# Nanobody replacements against ribosomal protein uS17

The target is small ribosomal subunit protein uS17 from Nitrososphaerota.

Target sequence: MKNIGLNIEQPTTDCDDHHCPFHGQISIRGKLIQAKLIKTKARRTAVVRIEFFHYVKKYMRYEKRRRNIIAHISPCLNVNDNDSVTIGECRPLSKNVSFVVLGRVN

Starting nanobody, numbered sequentially rather than by an antibody scheme: QVQLVQSGGGLVQAGGSLRLSCAASVRDYSIHEMGWYRQAPGKQRELVADIFSDGSPIYADSGKGRFTISRDNAKNTVYLQMNRLKPEDTAVYYCHAIIDNEYGDEAWGQGTQVTVSS

A model of the two together, with the target as the first chain:
């Protein structure tokens, strides 16, 4: 299991997922975002919800926005629906998947 | 809308082999993740094998070493080669896919019966 260079609790179980940030070859680069785990859809795919601020030029201020995105989740993670999680940006794994779930937020 | 069409099941004697196929009918979408699940009578549906768009697989312990998953991205088709079949492999096998769209929509195949006789 590799050190991913982040202060995140590492999983206690092993996996053979090549796209796992801990046991595979995926490196985390770019943004780290807190998100809510909405649903795990397949063995390695999750829907997460992020919140961000959008600048509204007309009012010269930021408005809070929400969006669901698709993220990779490896089998070694022990997270549940509605948990707060950290996701990390990686190279695009597919057209719509560029983030990996790293673990639960403490 | 994505349809998954399965083929390749049937009856086989123990020790035999079967190859399952599942073709996805997509026009405007790629498939992110495909897999095979199975459900025996009175049991919950369980993972058999899963494969990513880049061909990287994972396997459930029940079939590890005996089953091989592969995919042909040009045909949007996934295959499950099942060797050294056992009576406990008897189940309905379902193909599953995650569509590479912004919603992560999923699709299931119709199911195919695999029966392994001793």
């Amino acid at each position: 299991m590799k050190n991913i260079g982040l202060n995140i609790e590492q999983p206690t179980t092993d996996c053979d997922d090549h796209h796992c940030p801990f046991h595979g070859q995926i490196s985390i680069r770019g943004k780290l975002i807190q998100a809510k785990l909405i649903k795990t859809k397949a063995r390695r795919t999750a829907v997460v919800r992020i919140e961000f601020f959008h600048y509204v030029k007309k009012y010269m201020r930021y408005e809070k926005r929400r969006r669901n995105i698709i993220a990779h989740i490896s089998p070694c993670l022990n997270v549940n629906d509605n948990d707060s999680v950290t996701i990390g940006e990686c190279r695009p794994l597919s057209k719509n998947v560029s983030f990996v779930v790293l673990g639960r937020v403490n | 809308q994505v349809q998954l069409v399965q083929s390749g099941g049937g009856l086989v004697q123990a020790g035999g082999s079967l190859r399952l196929s599942c073709a996805a009918s997509v026009r405007d979408y790629s498939i992110h993740e495909m897999g095979w699940y199975r459900q025996a009578p009175g049991k919950q549906r369980e993972l058999v094998a899963d494969i990513f768009s880049d061909g990287s697989p994972i396997y459930a312990d029940s079939g590890k070493g005996r089953f091989t998953i592969s995919r042909d991205n040009a045909k949007n088709t996934v295959y499950l080669q099942m060797n050294r079949l056992k009576p406990e492999d008897t189940a309905v096998y379902y193909c599953h896919a995650i569509i590479d769209n912004e919603y992560g929509d999923e699709a299931w195949g119709q199911g195919t019966q695999v029966t392994v006789s001793s």

All structures and binding effects here are computed, not measured.

1. The starting nanobody is our first reference, and I98V/D105P alters its CDR3. I98 rests against target K41 and A42, while binder D105 grazes that lysine. The variant is predicted to be much the weaker binder. It has no reliable pose; proline may distort the loop, but the two effects cannot be separated.

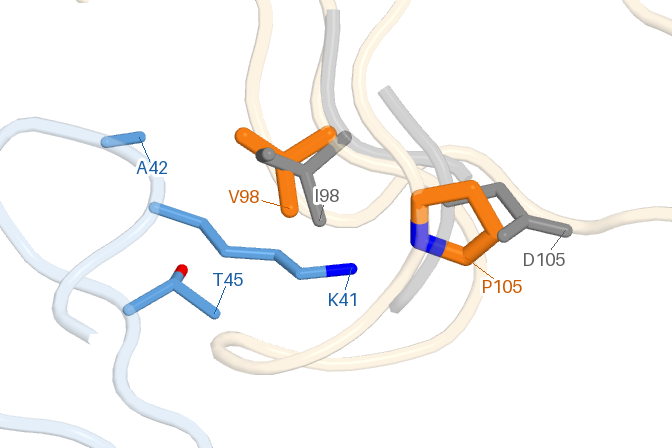
I98V/D105P laid onto the reference pose near target K41, A42 and T45, with old side chains gray, new ones orange and target residues blue. Dashes in these pictures mark polar contacts in a single prediction; some don't hold up in repeat predictions, and the text doesn't count them.

2. In E33L/G104Q, the original CDR1 glutamate hydrogen-bonds to target T45 and the R44 backbone, and the CDR3 glycine's backbone bonds to target K41. With these replacements, predicted affinity falls sharply. No convincing complex forms, possibly because a side chain at 104 disturbs that close backbone approach.

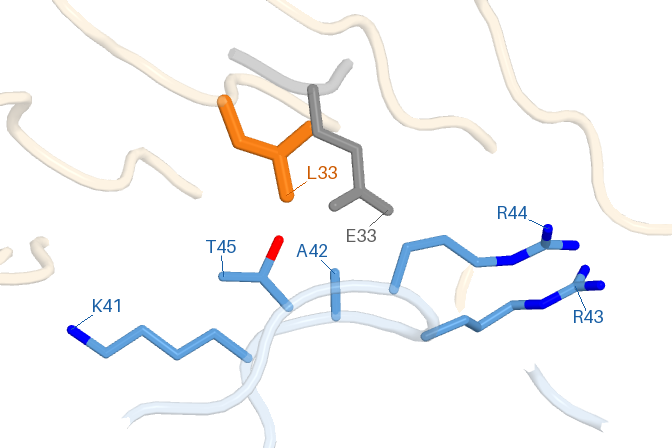
E33L beside target R43, R44 and T45.

3. I51V/G104R replaces the same glycine, along with a CDR2 isoleucine that only brushes target R44. Think of it as a large downgrade to modelled binding. The pose is again unresolved, and the shared position casts suspicion on losing glycine, here for a positive charge near target lysines.

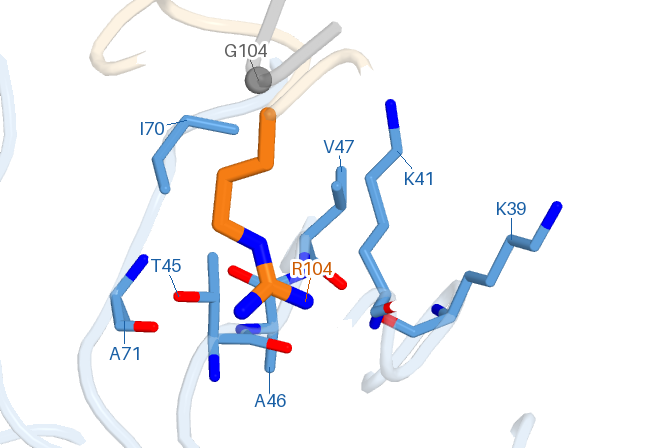
G104R laid onto the reference pose near target K39, K41 and V47.

4. P57G/D100L removes a CDR2 proline lightly touching target D16 and R44, and a CDR3 aspartate hydrogen-bonded to target S94, K95 and N96. Swapped into the reference, the pair severely impairs predicted binding. No dependable pose emerges. Leucine cannot supply the aspartate's side-chain hydrogen bonds, and glycine may also loosen CDR2.

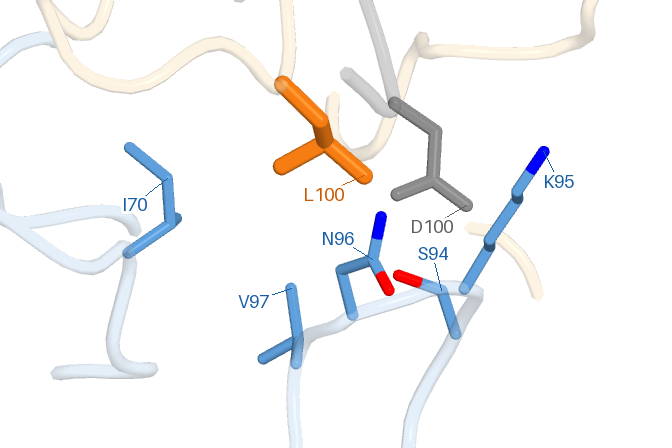
D100L beside target S94, K95 and N96.

5. F52D/D100E changes that same aspartate and a CDR2 phenylalanine lying against target H19, R44, H72 and L93. Placed in the reference, it shifts computed binding favorably, and both replacements carry forward. Binder D52 hydrogen-bonds to target H19 and forms a salt bridge with R44, despite target D17 nearby. Binder E100 bonds to target S94 and the N96 backbone and reaches V97. Either replacement could outweigh the hydrogen bonds lost by binder H32 and Y103.

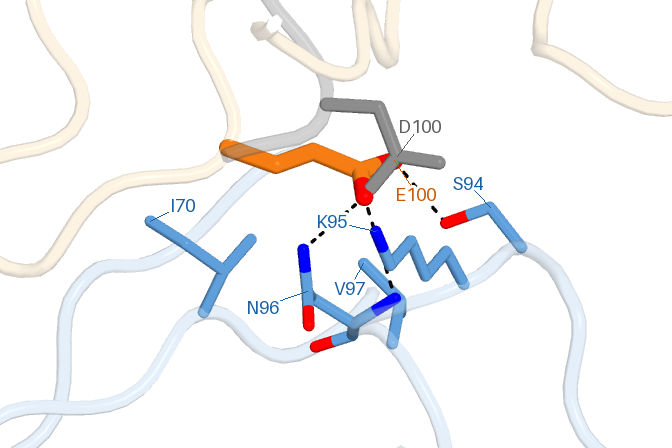
D100E beside target S94, N96 and V97.

6. H96Y replaces a CDR3 histidine that scarcely reaches target A42. Built from the reference, this design is the stronger predicted binder and takes its place. The tyrosine sits against target A42, and its larger ring probably fills the space well enough to offset a lost salt bridge between binder E106 and target K41.

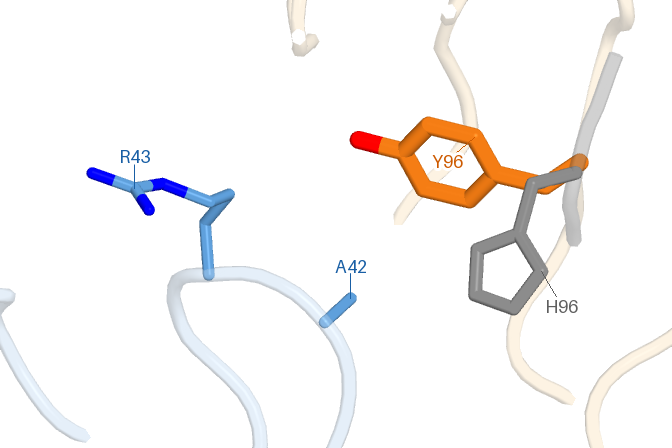
H96Y beside target A42 and R43.

7. D52W/S56V replaces the aspartate engaging target H19 and R44, and a CDR2 serine hydrogen-bonded to that arginine. Affinity is expected to drop steeply. Without a credible pose, I can only suggest that tryptophan's bulk, valine's branching or the loss of polar partners disrupts this patch.

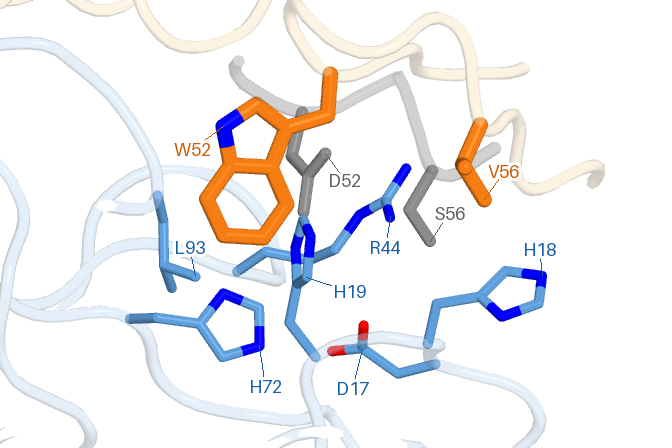
D52W/S56V near target H18, H19, R44 and H72.

8. I58E puts an acid where a CDR2 isoleucine leans on target R44. Consider it a major downgrade to predicted binding. No trustworthy pose remains, although glutamate might seem a natural partner for arginine. The site probably needs nonpolar packing, and target D16 and D17 may repel the charge.

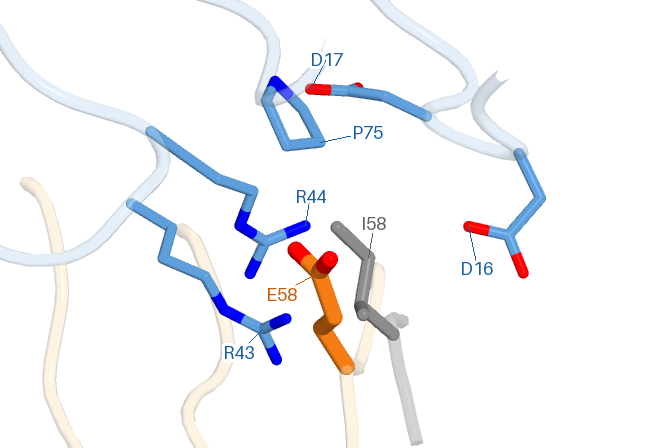
I58E among target D16, D17, R44 and P75.

9. D50T removes a CDR2 aspartate that contacts target R43 and forms a salt bridge with R44. Swapped in, it does not appreciably alter modelled binding, and the reference stays. Threonine lies against target R44, while binder H32, S56 and I58 gain packing that may compensate for the lost charge pair.

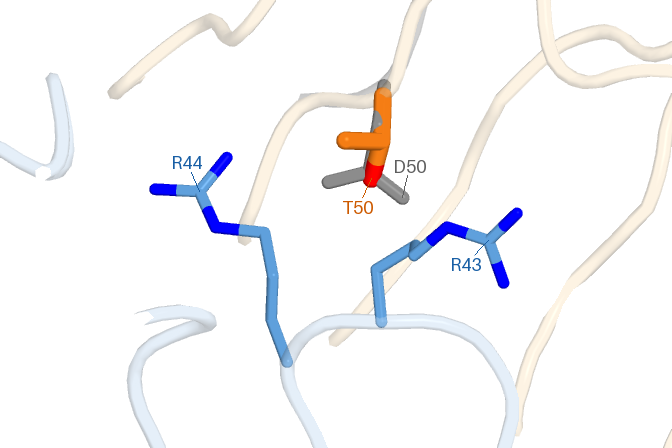
D50T beside target R43 and R44.

10. P57L replaces the proline at the fringe of target R44. In the reference, it shifts predicted binding unfavorably. Leucine hardly meets the target, and binder S56 actually gains contacts with target D17 and H19, so contacts do not explain the loss. Proline may help hold CDR2 in shape.

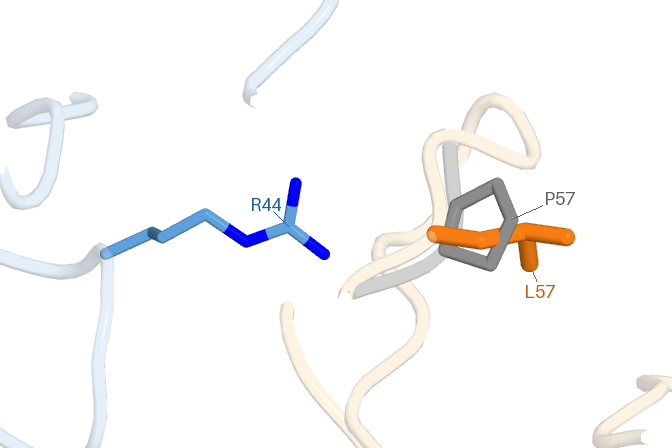
P57L near target R44.

11. E33Y/D52K replaces two acids, the first hydrogen-bonded along target R43 to T45, the second to target H19 and paired with R44. The resulting design is by far the weaker binder in the prediction. It finds no settled pose; lysine may repel target R44, and tyrosine may crowd the adjoining backbone.

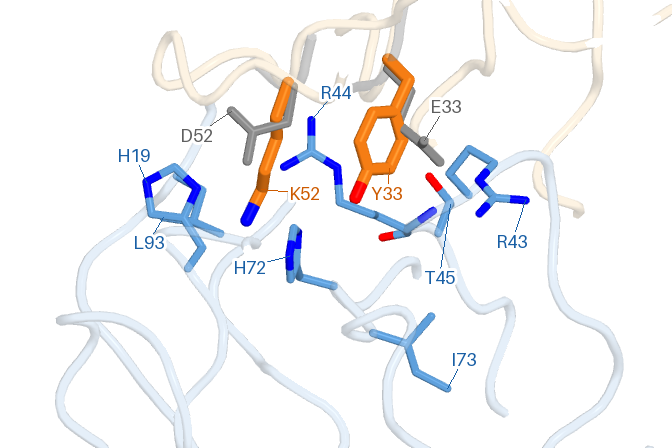
E33Y/D52K laid onto the reference pose near target H19, R43, R44 and T45.

12. S56I/I98V changes the serine bonded to target R44 and the isoleucine now resting on target K41, A42 and T45. With this pair, expected affinity decreases. Binder I56 meets target H18 but keeps only its backbone bond to R44, while binder V98 loses target A42. Either loss could be responsible.

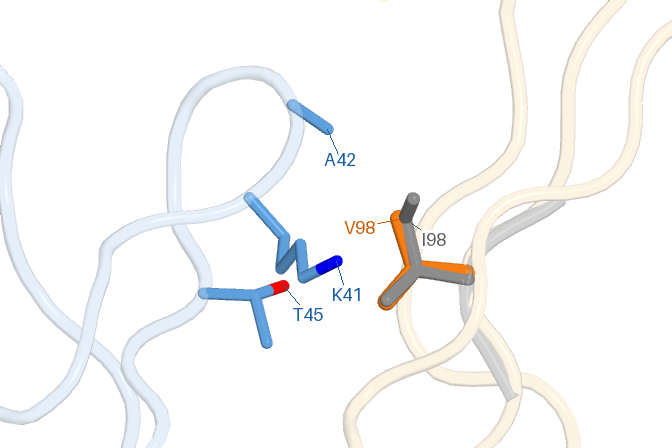
I98V beside target K41, A42 and T45.

13. E33M alone replaces the glutamate bonded to the backbone of target R43, R44 and T45. Think of it as roughly neutral for computed binding; the reference is unchanged. Methionine lies against both arginines without those bonds, and binder D50 gains a salt bridge to target R43. The glutamate's hydrogen bonds appear replaceable.

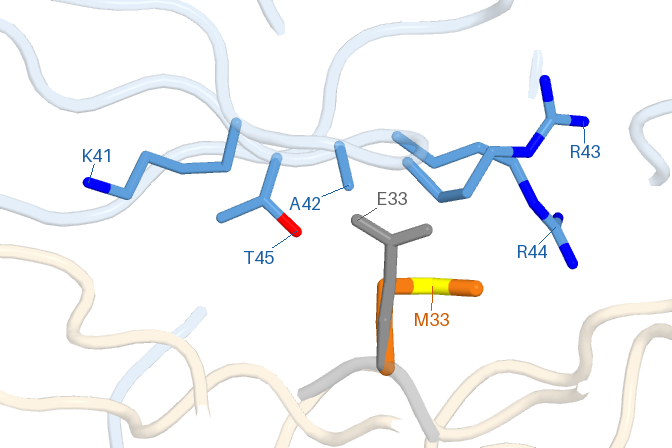
E33M beside target R43, R44 and T45.

14. I51Y/D52S changes the isoleucine skimming target R44 and the aspartate paired with that arginine. Introduced into the reference, it makes little difference to predicted binding and is not kept. Tyrosine remains peripheral, and serine retains the hydrogen bond to target H19. Relief from repulsion by target D17, or new contacts from binder S56, may balance the missing salt bridge.

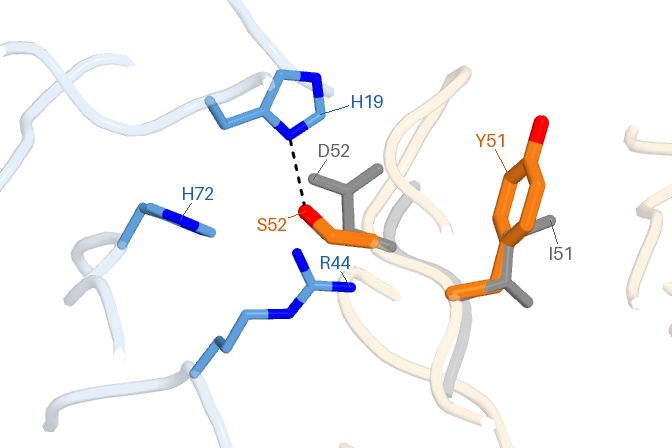
I51Y/D52S near target H19, R44 and H72.

15. E33V/D54P replaces the glutamate along target R43 to T45 and a CDR2 aspartate that hydrogen-bonds to target H19 and pairs with R91. Together they shift modelled binding favorably, giving a new reference. Valine rests on target R43, and proline on target H19 and L93. Binder D50 and Y96 gain interactions with target R43, although target A42 loses the tyrosine and target K41 loses binder I98. Compact packing or a stiffer CDR2 may help, but neither replacement is isolated.

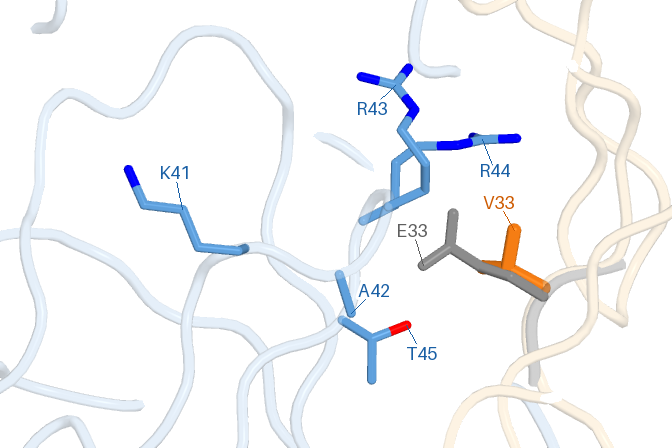
E33V beside target A42, R43, R44 and T45.

16. D50W/I51E replaces the aspartate now bridging target R43 and R44, and the isoleucine marginally touching the latter. Built from the reference, this is predicted to be a far weaker binder. No reliable pose is found. Tryptophan may crowd the arginines, or glutamate may destabilize a position that usually faces the nanobody's core.

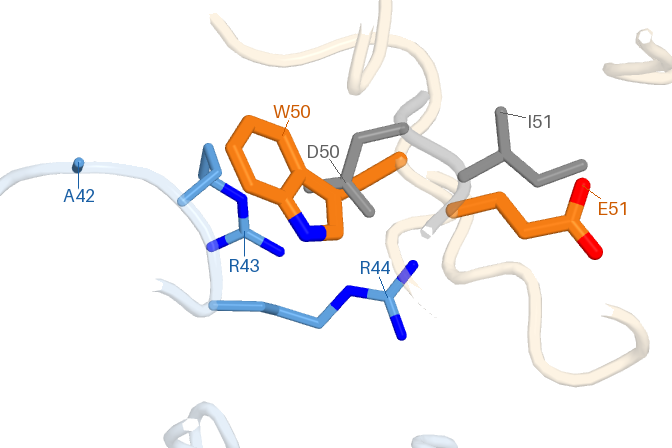
D50W/I51E laid onto the reference pose near target A42, R43 and R44.

The best overall is design 15, carrying E33V/F52D/D54P/H96Y/D100E. It is predicted to bind far better than the start, with moderate confidence in its interface.

Final sequence: QVQLVQSGGGLVQAGGSLRLSCAASVRDYSIHVMGWYRQAPGKQRELVADIDSPGSPIYADSGKGRFTISRDNAKNTVYLQMNRLKPEDTAVYYCYAIIENEYGDEAWGQGTQVTVSS

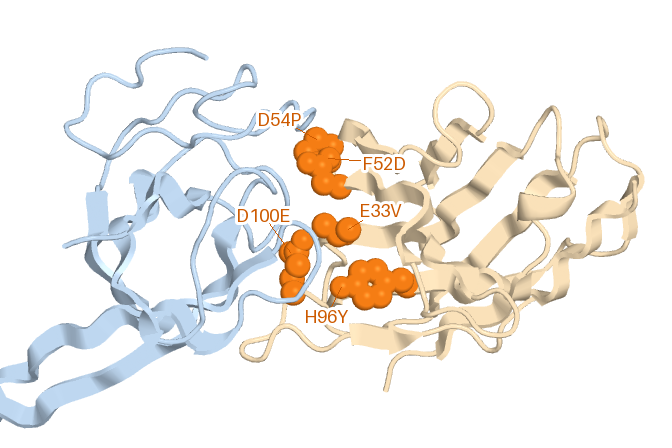
The final complex, with the target pale blue, the binder pale orange and side chains that differ from the start as orange spheres.

The predictions favor a binder that surrounds target R43 and R44 with compact polar groups and nonpolar packing. Binder D50 and D52 supply salt bridges, though designs with threonine at 50 or serine at 52 hold level. Packing comes from binder V33, L47, I58, Y96 and I98, with the clearest evidence for isoleucine at 58 and tyrosine at 96. On the flanks, the favored design sets proline at 54 against target H19 and L93, serine at 56 by target H18 and R44, and an acid at 100 against target S94 and N96.

The predictions argue directly against glutamate at binder position 58 and leucine at 57, where proline is preferred. Less certainly, because these came in pairs, they discourage tryptophan at 50 or 52, lysine at 52, branched nonpolar residues at 56, shortening I98, leucine at 100, replacing G104 and proline at 105.